User: The target is the DUF6630 family protein from Dokdonella soli, and the binder is an 81-residue minibinder.
Target sequence: MPIEARLLAPLCSLLGCDDADLCEEVLLAAHDPATYFERFEDDLLQRGIEEPERVSFWLALVDGLQRRGALWSFDWKDQADNLAAAMQMLAQRRGAELDWQPLASRGDEYGATSSFADAIQQILQPAELVAVWLDTESDEYPACLVEARQVDKLRGLAQQLGQRIAVLDADS
Starting binder sequence: SREKLKEFLLELVERGTDNFDGRRERRRRRRAFDDEDYKKAIERFLDQFGDIFSESKIERILQNKNFQRFLISYIADLARR

A model of the two together, with the target as the first chain:
């Protein structure tokens, strides 16, 4: 299915990556998945994608953002201290130095997903950042940090591409 | 210590950029001139985050492949900048 580069470039920019190669990688996945599969085979195999026809441009975007340090994919089995470290690295990429101790001090907690989401958003608030996730219809949460004032625009661009981006919250 | 973390990160990045599991030995991503860029990136990484990574954290990193991939990718992005 063809996708529009004019929607993709601003989406990538809002997600923290003004990188023309990222958009080209995603367009490659959409329009020539066999070539994308050959180039990014290791990432796809780790996802269990063994055939080019299972390549999606949305997964290519997630992987491309992660390769650039702009995204961390987690699930609710991830421990609080690893999540805090990943969030600190994502925030630093945005130029935000924040105190992640309220999350990191919870150490090896599991299963407290709703309180992790709330803690993350509270820590981000002084920097006017919001944690969002790209819905890949999986049990993972591919998370990015975005400017709070641009969340609605970001979600609208995703919707125009037939995709969903959501704010990380207690109902996630 | 910082030196042990540095050695761990160098080994992690080297393995992550050379190993293509399942299709290994057919693809290589090492570039000789990139080794110095990675060393500089690791120094910058440790300047920023060295106080949140302890030796006990190394064990947790080794248990979490998704976090390892994120860490490798983050350092590689620093090296390209």
Structures and outcomes here are all computed, so experiments could show binding effects that differ from these predictions. Take the starting binder as the parent sequence. What does Phe20His in helix 1 do?

Reply: Phe20His is predicted to be neutral, so the parent sequence stays as it is. Neither the binder's Phe20 nor its replacement His20 makes a steady contact with the target. Swapping a greasy ring for a more polar one probably matters little where the side chain has no firm partner.

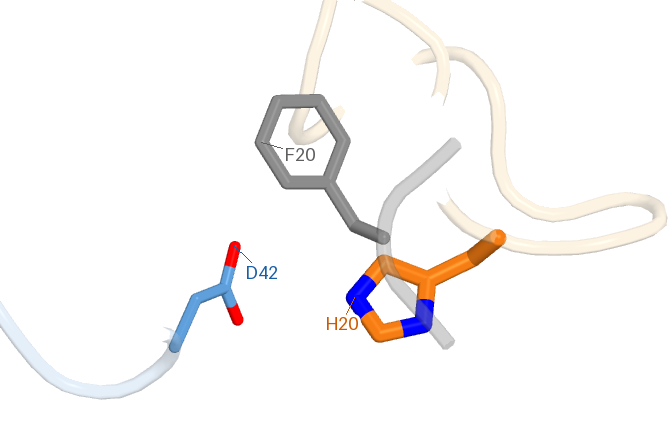
Phe20His in close-up, with the old side chain gray, the new one orange and the target's Asp42 blue. Each close-up shows one of several predicted models, with close polar atoms joined by dashes; the text counts only contacts that most of the models share.

User: And Phe70Leu, in helix 5?

Reply: This mutation is predicted to weaken binding, and Phe70 is kept. In the parent sequence, Phe70 lies against the target's Gly69, Leu71, Trp72, Ala86, Met89 and Leu90. Leu70 still reaches Gly69, Trp72, Ala86 and Met89 but loses Leu71 and Leu90. A smaller side chain without an aromatic ring probably fills this nonpolar surface less well. Contacts shift elsewhere too: the binder's Phe49, Arg69 and Ser73 each lose one, while Gln48, Ile52 and Phe53 each gain one.

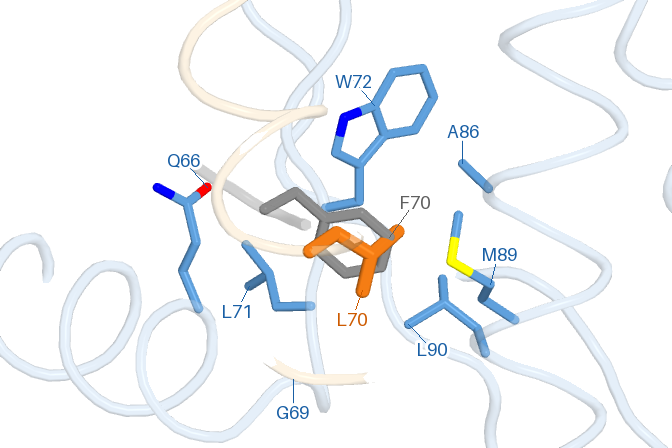
Phe70Leu beside the target's Gly69, Leu71, Trp72, Ala86, Met89 and Leu90.

User: What about Lys57Arg, in helix 4?

Reply: The predicted effect is neutral, so Lys57 remains. Lys57 forms a salt bridge with the target's Asp81, a hydrogen bond to that residue's backbone and another to Asn82. Arg57 keeps the backbone hydrogen bond and rests against Asp81, but the modelled salt bridge and the Asn82 bond are gone. Both side chains are positively charged, which suits a site beside an acidic residue and may be why little changes.

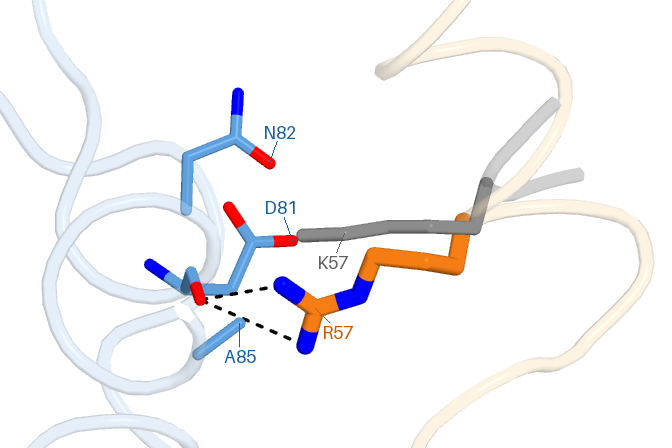
Lys57Arg beside the target's Asp81, Asn82 and Ala85.

User: At the same position, how does Lys57Tyr fare?

Reply: Predicted binding is about as strong as before, and the parent sequence is again unchanged. Tyr57 gives up the positive charge and, with it, the salt bridge to the target's Asp81. In exchange it lies against Asp81 and Asn82 and hydrogen-bonds to Asn82. Contact from the ring and its polar hydroxyl may make up for the lost charge. With arginine also neutral, this position looks tolerant.

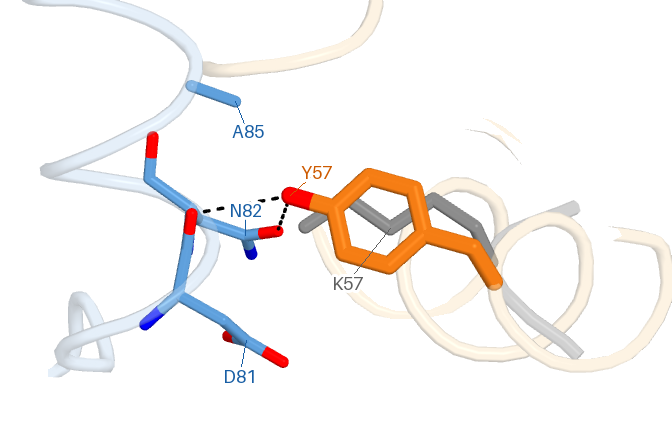
Lys57Tyr beside the target's Asp81, Asn82 and Ala85.

User: Next, Ser73Gly, in helix 5.

Reply: Ser73Gly is predicted to boost binding, so Gly73 is carried forward in a new parent sequence. The gain doesn't come from new contacts at the position itself: Ser73 touches the target's Arg67, while Gly73 has only slight contact with Gln66, Arg67, Arg68 and Gly69. Elsewhere, the binder's Phe20 now rests on Arg67 and Asn66 hydrogen-bonds to the target's Glu140, though Arg69 no longer lies against Gln46. Having almost no side chain may let the surfaces settle together better, but the contacts don't prove it.

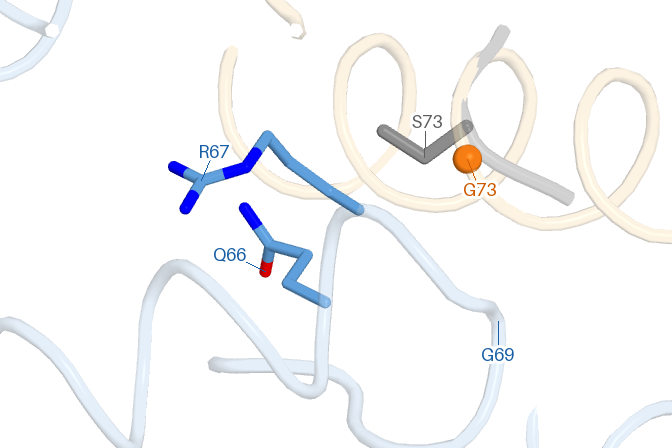
Ser73Gly beside the target's Gln66, Arg67 and Gly69.

User: With Gly73 in place, what happens with Tyr74Leu, its neighbor in helix 5?

Reply: The predicted effect is negative, so Tyr74 stays. Tyr74 touches the target's Gly69, Met89 and Arg93, and its side chain hydrogen-bonds to the backbone of Met89. Leu74 still reaches Gly69 and Met89 but loses both the hydrogen bond and the contact with Arg93. Leucine is greasy enough for Met89, but it has no polar group to replace the tyrosine hydroxyl, a likely part of the cost.

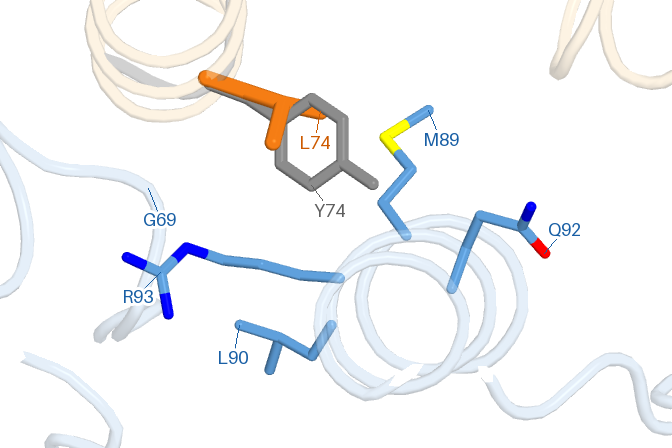
Tyr74Leu beside the target's Gly69, Met89, Leu90, Gln92 and Arg93.

User: Back to helix 1: what does Phe20Met do?

Reply: It is predicted to be neutral, and Phe20 is retained. Phe20 now lies against the target's Arg67, and Met20 does the same, so one nonpolar side chain seems to stand in for the other. The model also shows the binder's Arg69 gaining a salt bridge with the target's Asp43, yet predicted binding doesn't improve with it.

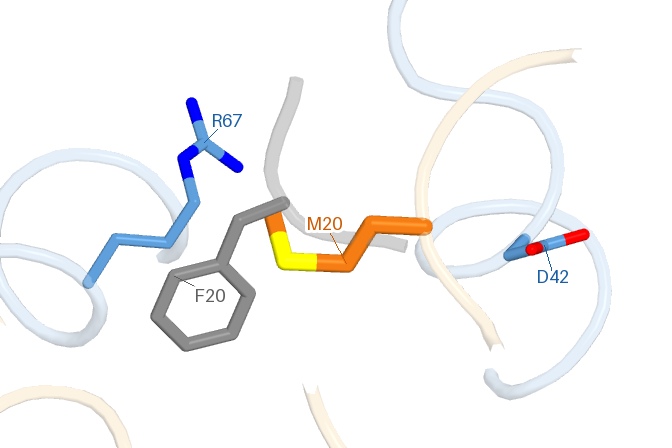
Phe20Met beside the target's Asp42 and Arg67.

User: Consider Asp21Leu, in the loop after helix 1.

Reply: Predicted binding neither rises nor falls appreciably, so Asp21 stays. Asp21 has only faint contact with the target's Arg39 and Phe40, whereas Leu21 rests against Phe40. The binder's Phe67 also picks up a contact with Ala85. A nonpolar side chain suits Phe40, but giving up a negative charge near Arg39 may offset that.

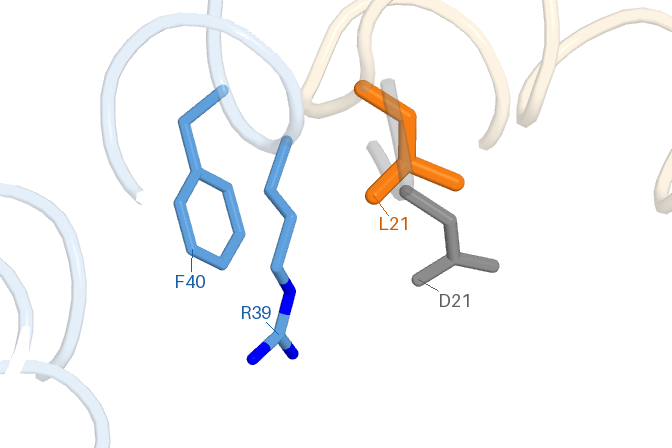
Asp21Leu beside the target's Arg39 and Phe40.

User: Does Asp77Gln, in helix 5, change anything?

Reply: Not noticeably: the mutation is predicted to be neutral, and Asp77 remains. Asp77 touches the target's Arg68 and forms a salt bridge with Arg93. Gln77 keeps the Arg68 contact but, being uncharged, cannot form the salt bridge. The hydrogen bond between the binder's Asn66 and the target's Glu140 also disappears. That salt bridge therefore seems to contribute little to predicted binding.

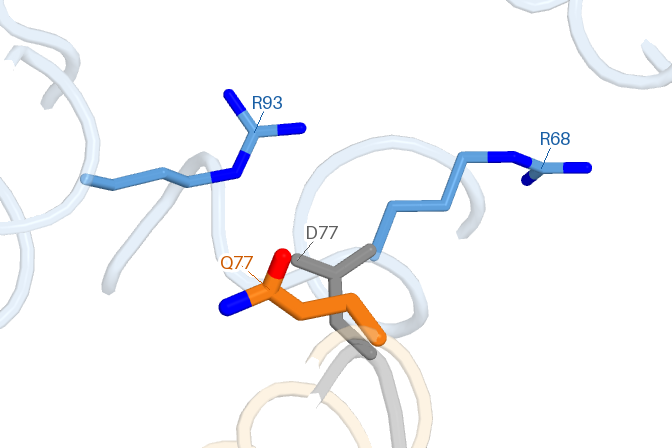
Asp77Gln beside the target's Arg68 and Arg93.

User: Phe70 again, this time as Phe70Tyr?

Reply: This variant is predicted to diminish binding, so Phe70 is kept. Tyr70 retains every contact Phe70 makes, with Gly69, Leu71, Trp72, Ala86, Met89 and Leu90 of the target, and adds a hydrogen bond to the backbone of Gly69. The binder's Arg69 gains a salt bridge with Asp43, while Asn66 loses its bond to Glu140. A longer contact list isn't a better prediction here; placing a polar hydroxyl among mostly nonpolar neighbors may cost more than its hydrogen bond returns.

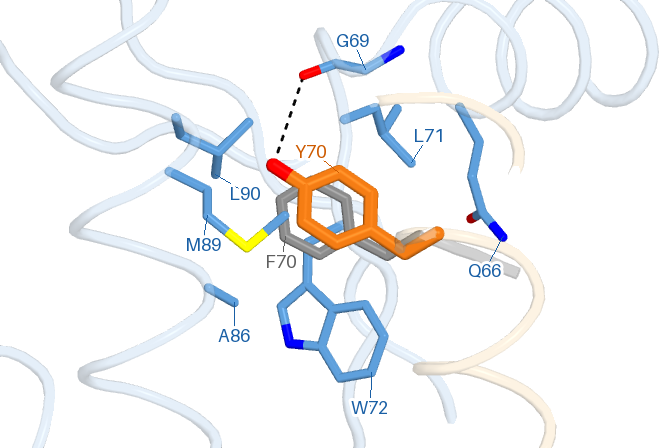
Phe70Tyr beside the target's Gly69, Leu71, Trp72, Ala86, Met89 and Leu90.

User: And Tyr74Trp?

Reply: Predicted binding is weaker, and Tyr74 stays in the parent sequence. Trp74 is large and aromatic and still touches the target's Gly69 and Met89. Like Leu74, though, it loses the hydrogen bond to the Met89 backbone and the contact with Arg93. Since both replacements lack those two interactions, aromatic bulk alone doesn't appear to be enough at this position.

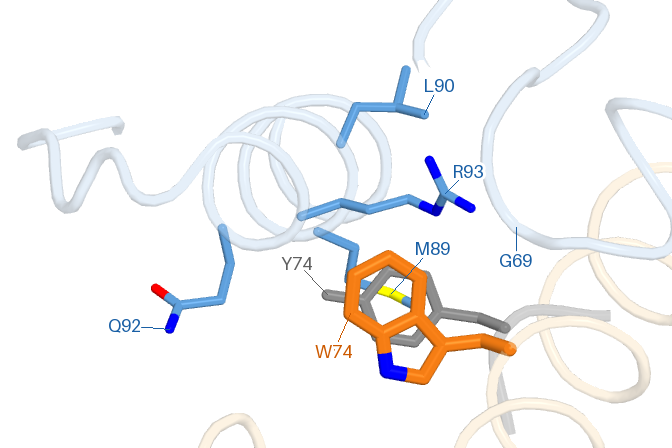
Tyr74Trp beside the target's Gly69, Met89, Leu90, Gln92 and Arg93.

User: How about Phe45Leu, in helix 3?

Reply: The predicted effect is neutral, so Phe45 is kept. Phe45 lies against the target's Met89, and the smaller Leu45 only grazes it. The salt bridge between the binder's Lys57 and the target's Asp81 is also missing from this model. With a single target residue in reach, Phe45 probably has a modest role.

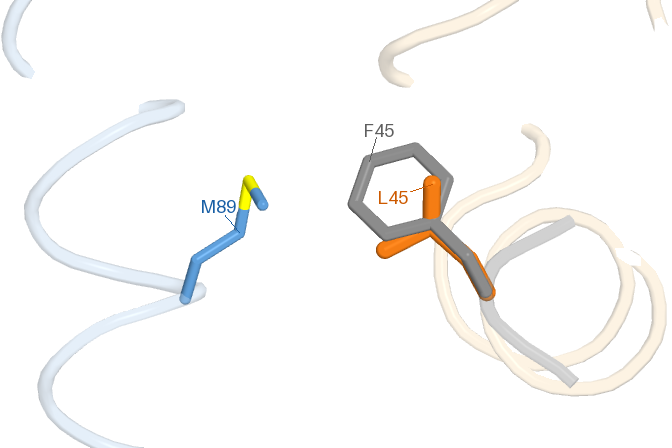
Phe45Leu beside the target's Met89.

User: What if Phe70Leu is made again, now that the parent sequence carries Gly73?

Reply: This time it is predicted to be neutral, though Phe70 still stays. Leu70 again loses the target's Leu71 and Leu90 while keeping Gly69, Trp72, Ala86 and Met89. Elsewhere, the binder's Phe67 gains contact with Ala85 and Arg69 with Gln66, which may compensate in part. The penalty for leucine thus depends on the surrounding sequence, and the contacts don't settle why.

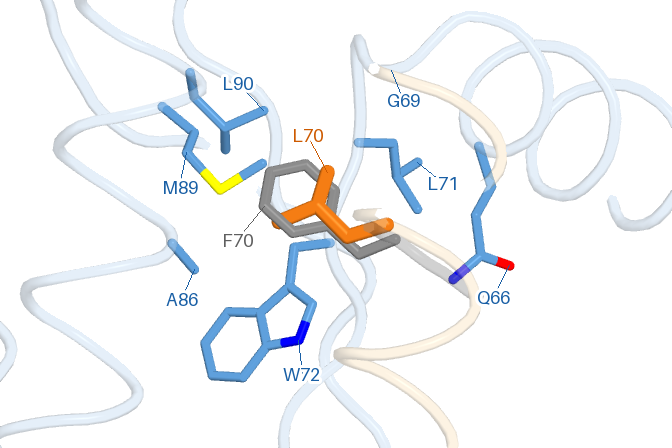
Phe70Leu, with Gly73 present, beside the target's Gly69, Leu71, Trp72, Ala86, Met89 and Leu90.

User: Now Leu71Met, in helix 5.

Reply: Leu71Met is predicted to strengthen binding, so Met71 joins Gly73 in the parent sequence. Its direct contact actually shrinks: Leu71 rests against the target's Met89, but Met71 scarcely meets it. Meanwhile the binder's Arg69 gains a salt bridge with Asp43. Opposite charges make that a sensible interaction, but it also appeared with Phe20Met and Phe70Tyr, neither of which improved the prediction. The contacts therefore leave the gain largely unexplained.

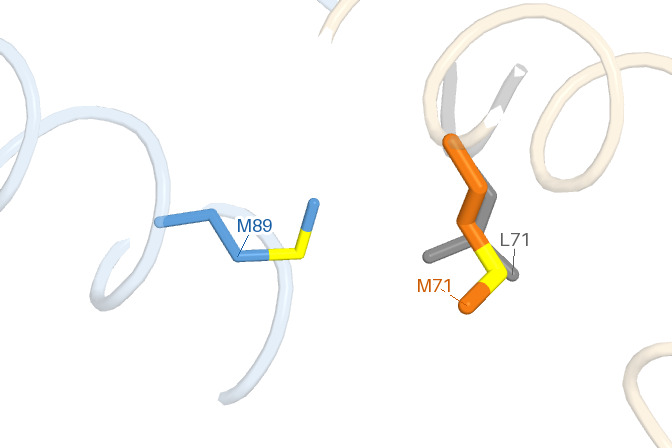
Leu71Met beside the target's Met89.

User: With both changes in place, what does Phe53Tyr do, in the loop before helix 4?

Reply: It is predicted to be strongly deleterious, so Phe53 remains. Phe53 lies against the target's Ala85. Tyr53 seems to gain a good deal: contact with Asp81, Ala85 and Ala104, and hydrogen bonds to the backbones of Asp81 and Ala85. Around it, however, the binder's Phe49 trades Gln88 and Gln92 for Ala85, and Ile52 loses Ala85. The added hydroxyl may disturb neighboring nonpolar contacts, but the contacts alone don't account for so large a drop.

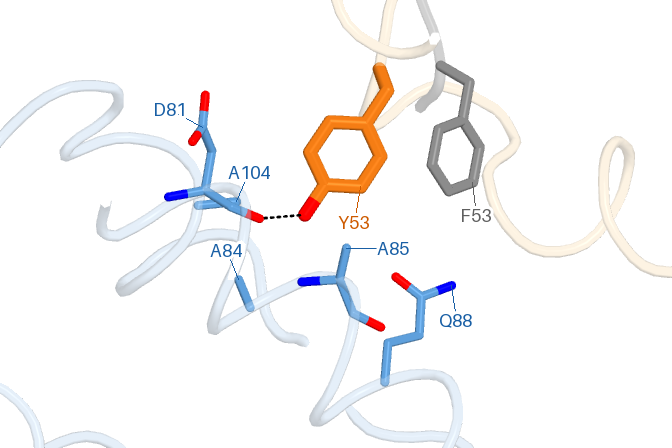
Phe53Tyr beside the target's Asp81, Ala84, Ala85, Gln88 and Ala104.

User: Asp21 once more, as Asp21Glu?

Reply: No real change is predicted, and Asp21 stays. In this parent sequence Asp21 has no steady partner on the target, and Glu21 makes only faint contact with Arg39 and Phe40. The negative charge is preserved and the side chain is slightly longer, but the contact is probably too slight to matter. Leucine was neutral here as well.

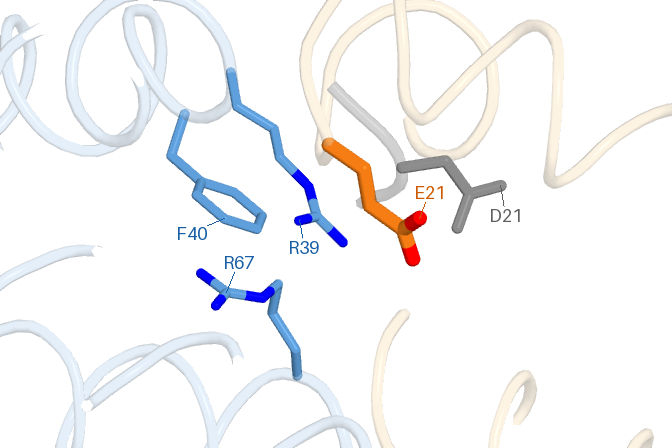
Asp21Glu beside the target's Arg39, Phe40 and Arg67.

User: Then Glu25Ile, in the same loop region?

Reply: Glu25Ile is predicted to be neutral, leaving Glu25 in place. Neither side chain has a steady contact with the target, so replacing a charged group with a nonpolar one has little to act on directly. Small shifts appear elsewhere, with the binder's Arg23 touching Glu38 and Gln48 touching Gln92, but predicted binding doesn't follow them.

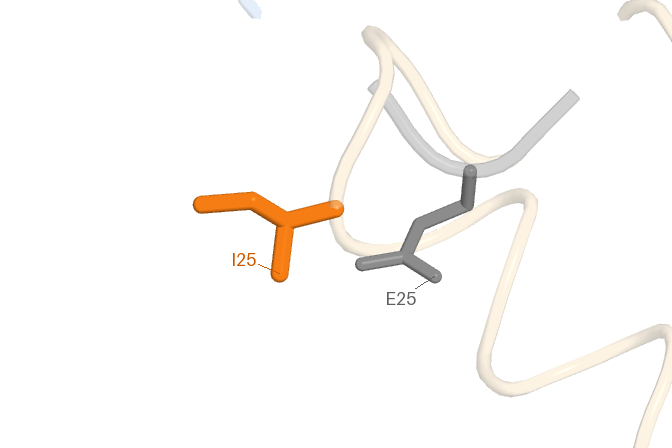
Glu25Ile in close-up, where no target residue is near enough to be drawn.

User: And Phe49Leu, in helix 3?

Reply: Predicted binding holds steady, and Phe49 is kept. Phe49 spans the target's Gln88, Met89 and Gln92, while the smaller Leu49 retains only Met89. The binder's Ile52, Lys57 and Phe67 each lose a contact as well. On the other side, Arg23 and Gln48 gain backbone hydrogen bonds to Arg39 and Gln88, and Arg24 touches Arg39. These gains may balance the losses, and leucine still offers Met89 a nonpolar partner.

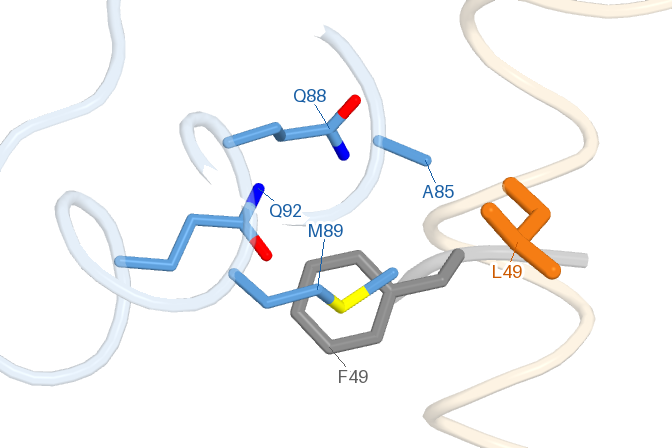
Phe49Leu beside the target's Ala85, Gln88, Met89 and Gln92.

User: Which sequence is best overall, and what does this target want from a binder?

Reply: The best is the starting binder with Ser73Gly and Leu71Met, predicted to bind far more strongly than the start.
Final binder sequence: SREKLKEFLLELVERGTDNFDGRRERRRRRRAFDDEDYKKAIERFLDQFGDIFSESKIERILQNKNFQRFMIGYIADLARR

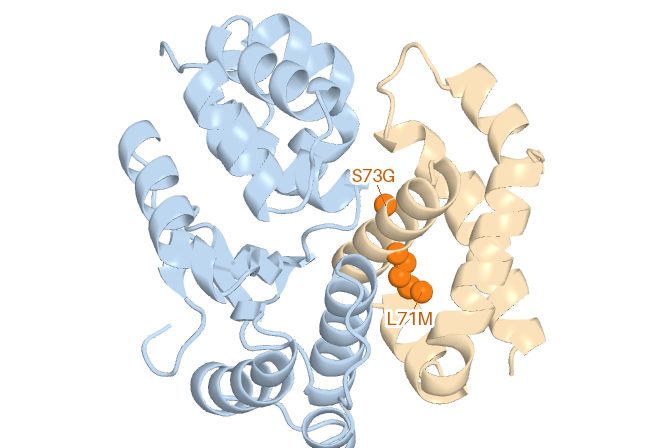
The whole final complex, target pale blue and binder pale orange, with the changed side chains at positions 71 and 73 as orange spheres.

The predictions favor a binder whose helix 5 covers the target's nonpolar patch around Gly69, Leu71, Trp72, Ala86, Met89 and Leu90. Position 70 calls for a nonpolar side chain: phenylalanine is the safest choice, tyrosine is worse, and leucine is worse or neutral depending on the background. Position 74 favors tyrosine, which combines an aromatic ring with a hydrogen bond to the Met89 backbone; leucine and tryptophan both lose that bond and both do worse.

Position 53, near Ala85, favors phenylalanine. Tyrosine is the only alternative tried there, and it carries a heavy predicted penalty despite its extra hydrogen bonds. Glycine is preferred to serine at position 73, and methionine to leucine at position 71, though contacts explain neither gain well.

Elsewhere there is more freedom. Position 57, beside Asp81, accepts lysine, arginine or tyrosine, and position 77 tolerates losing its salt bridge with Arg93. Leucine can replace phenylalanine at 45 or 49 without a clear predicted cost, and the changes tried at 20, 21 and 25 are neutral.

What to avoid, then, is adding a hydroxyl to the phenylalanines at 53 and 70, or removing the one at 74. Nor should a design be judged by its number of contacts: some variants gain hydrogen bonds and are still predicted to bind less well.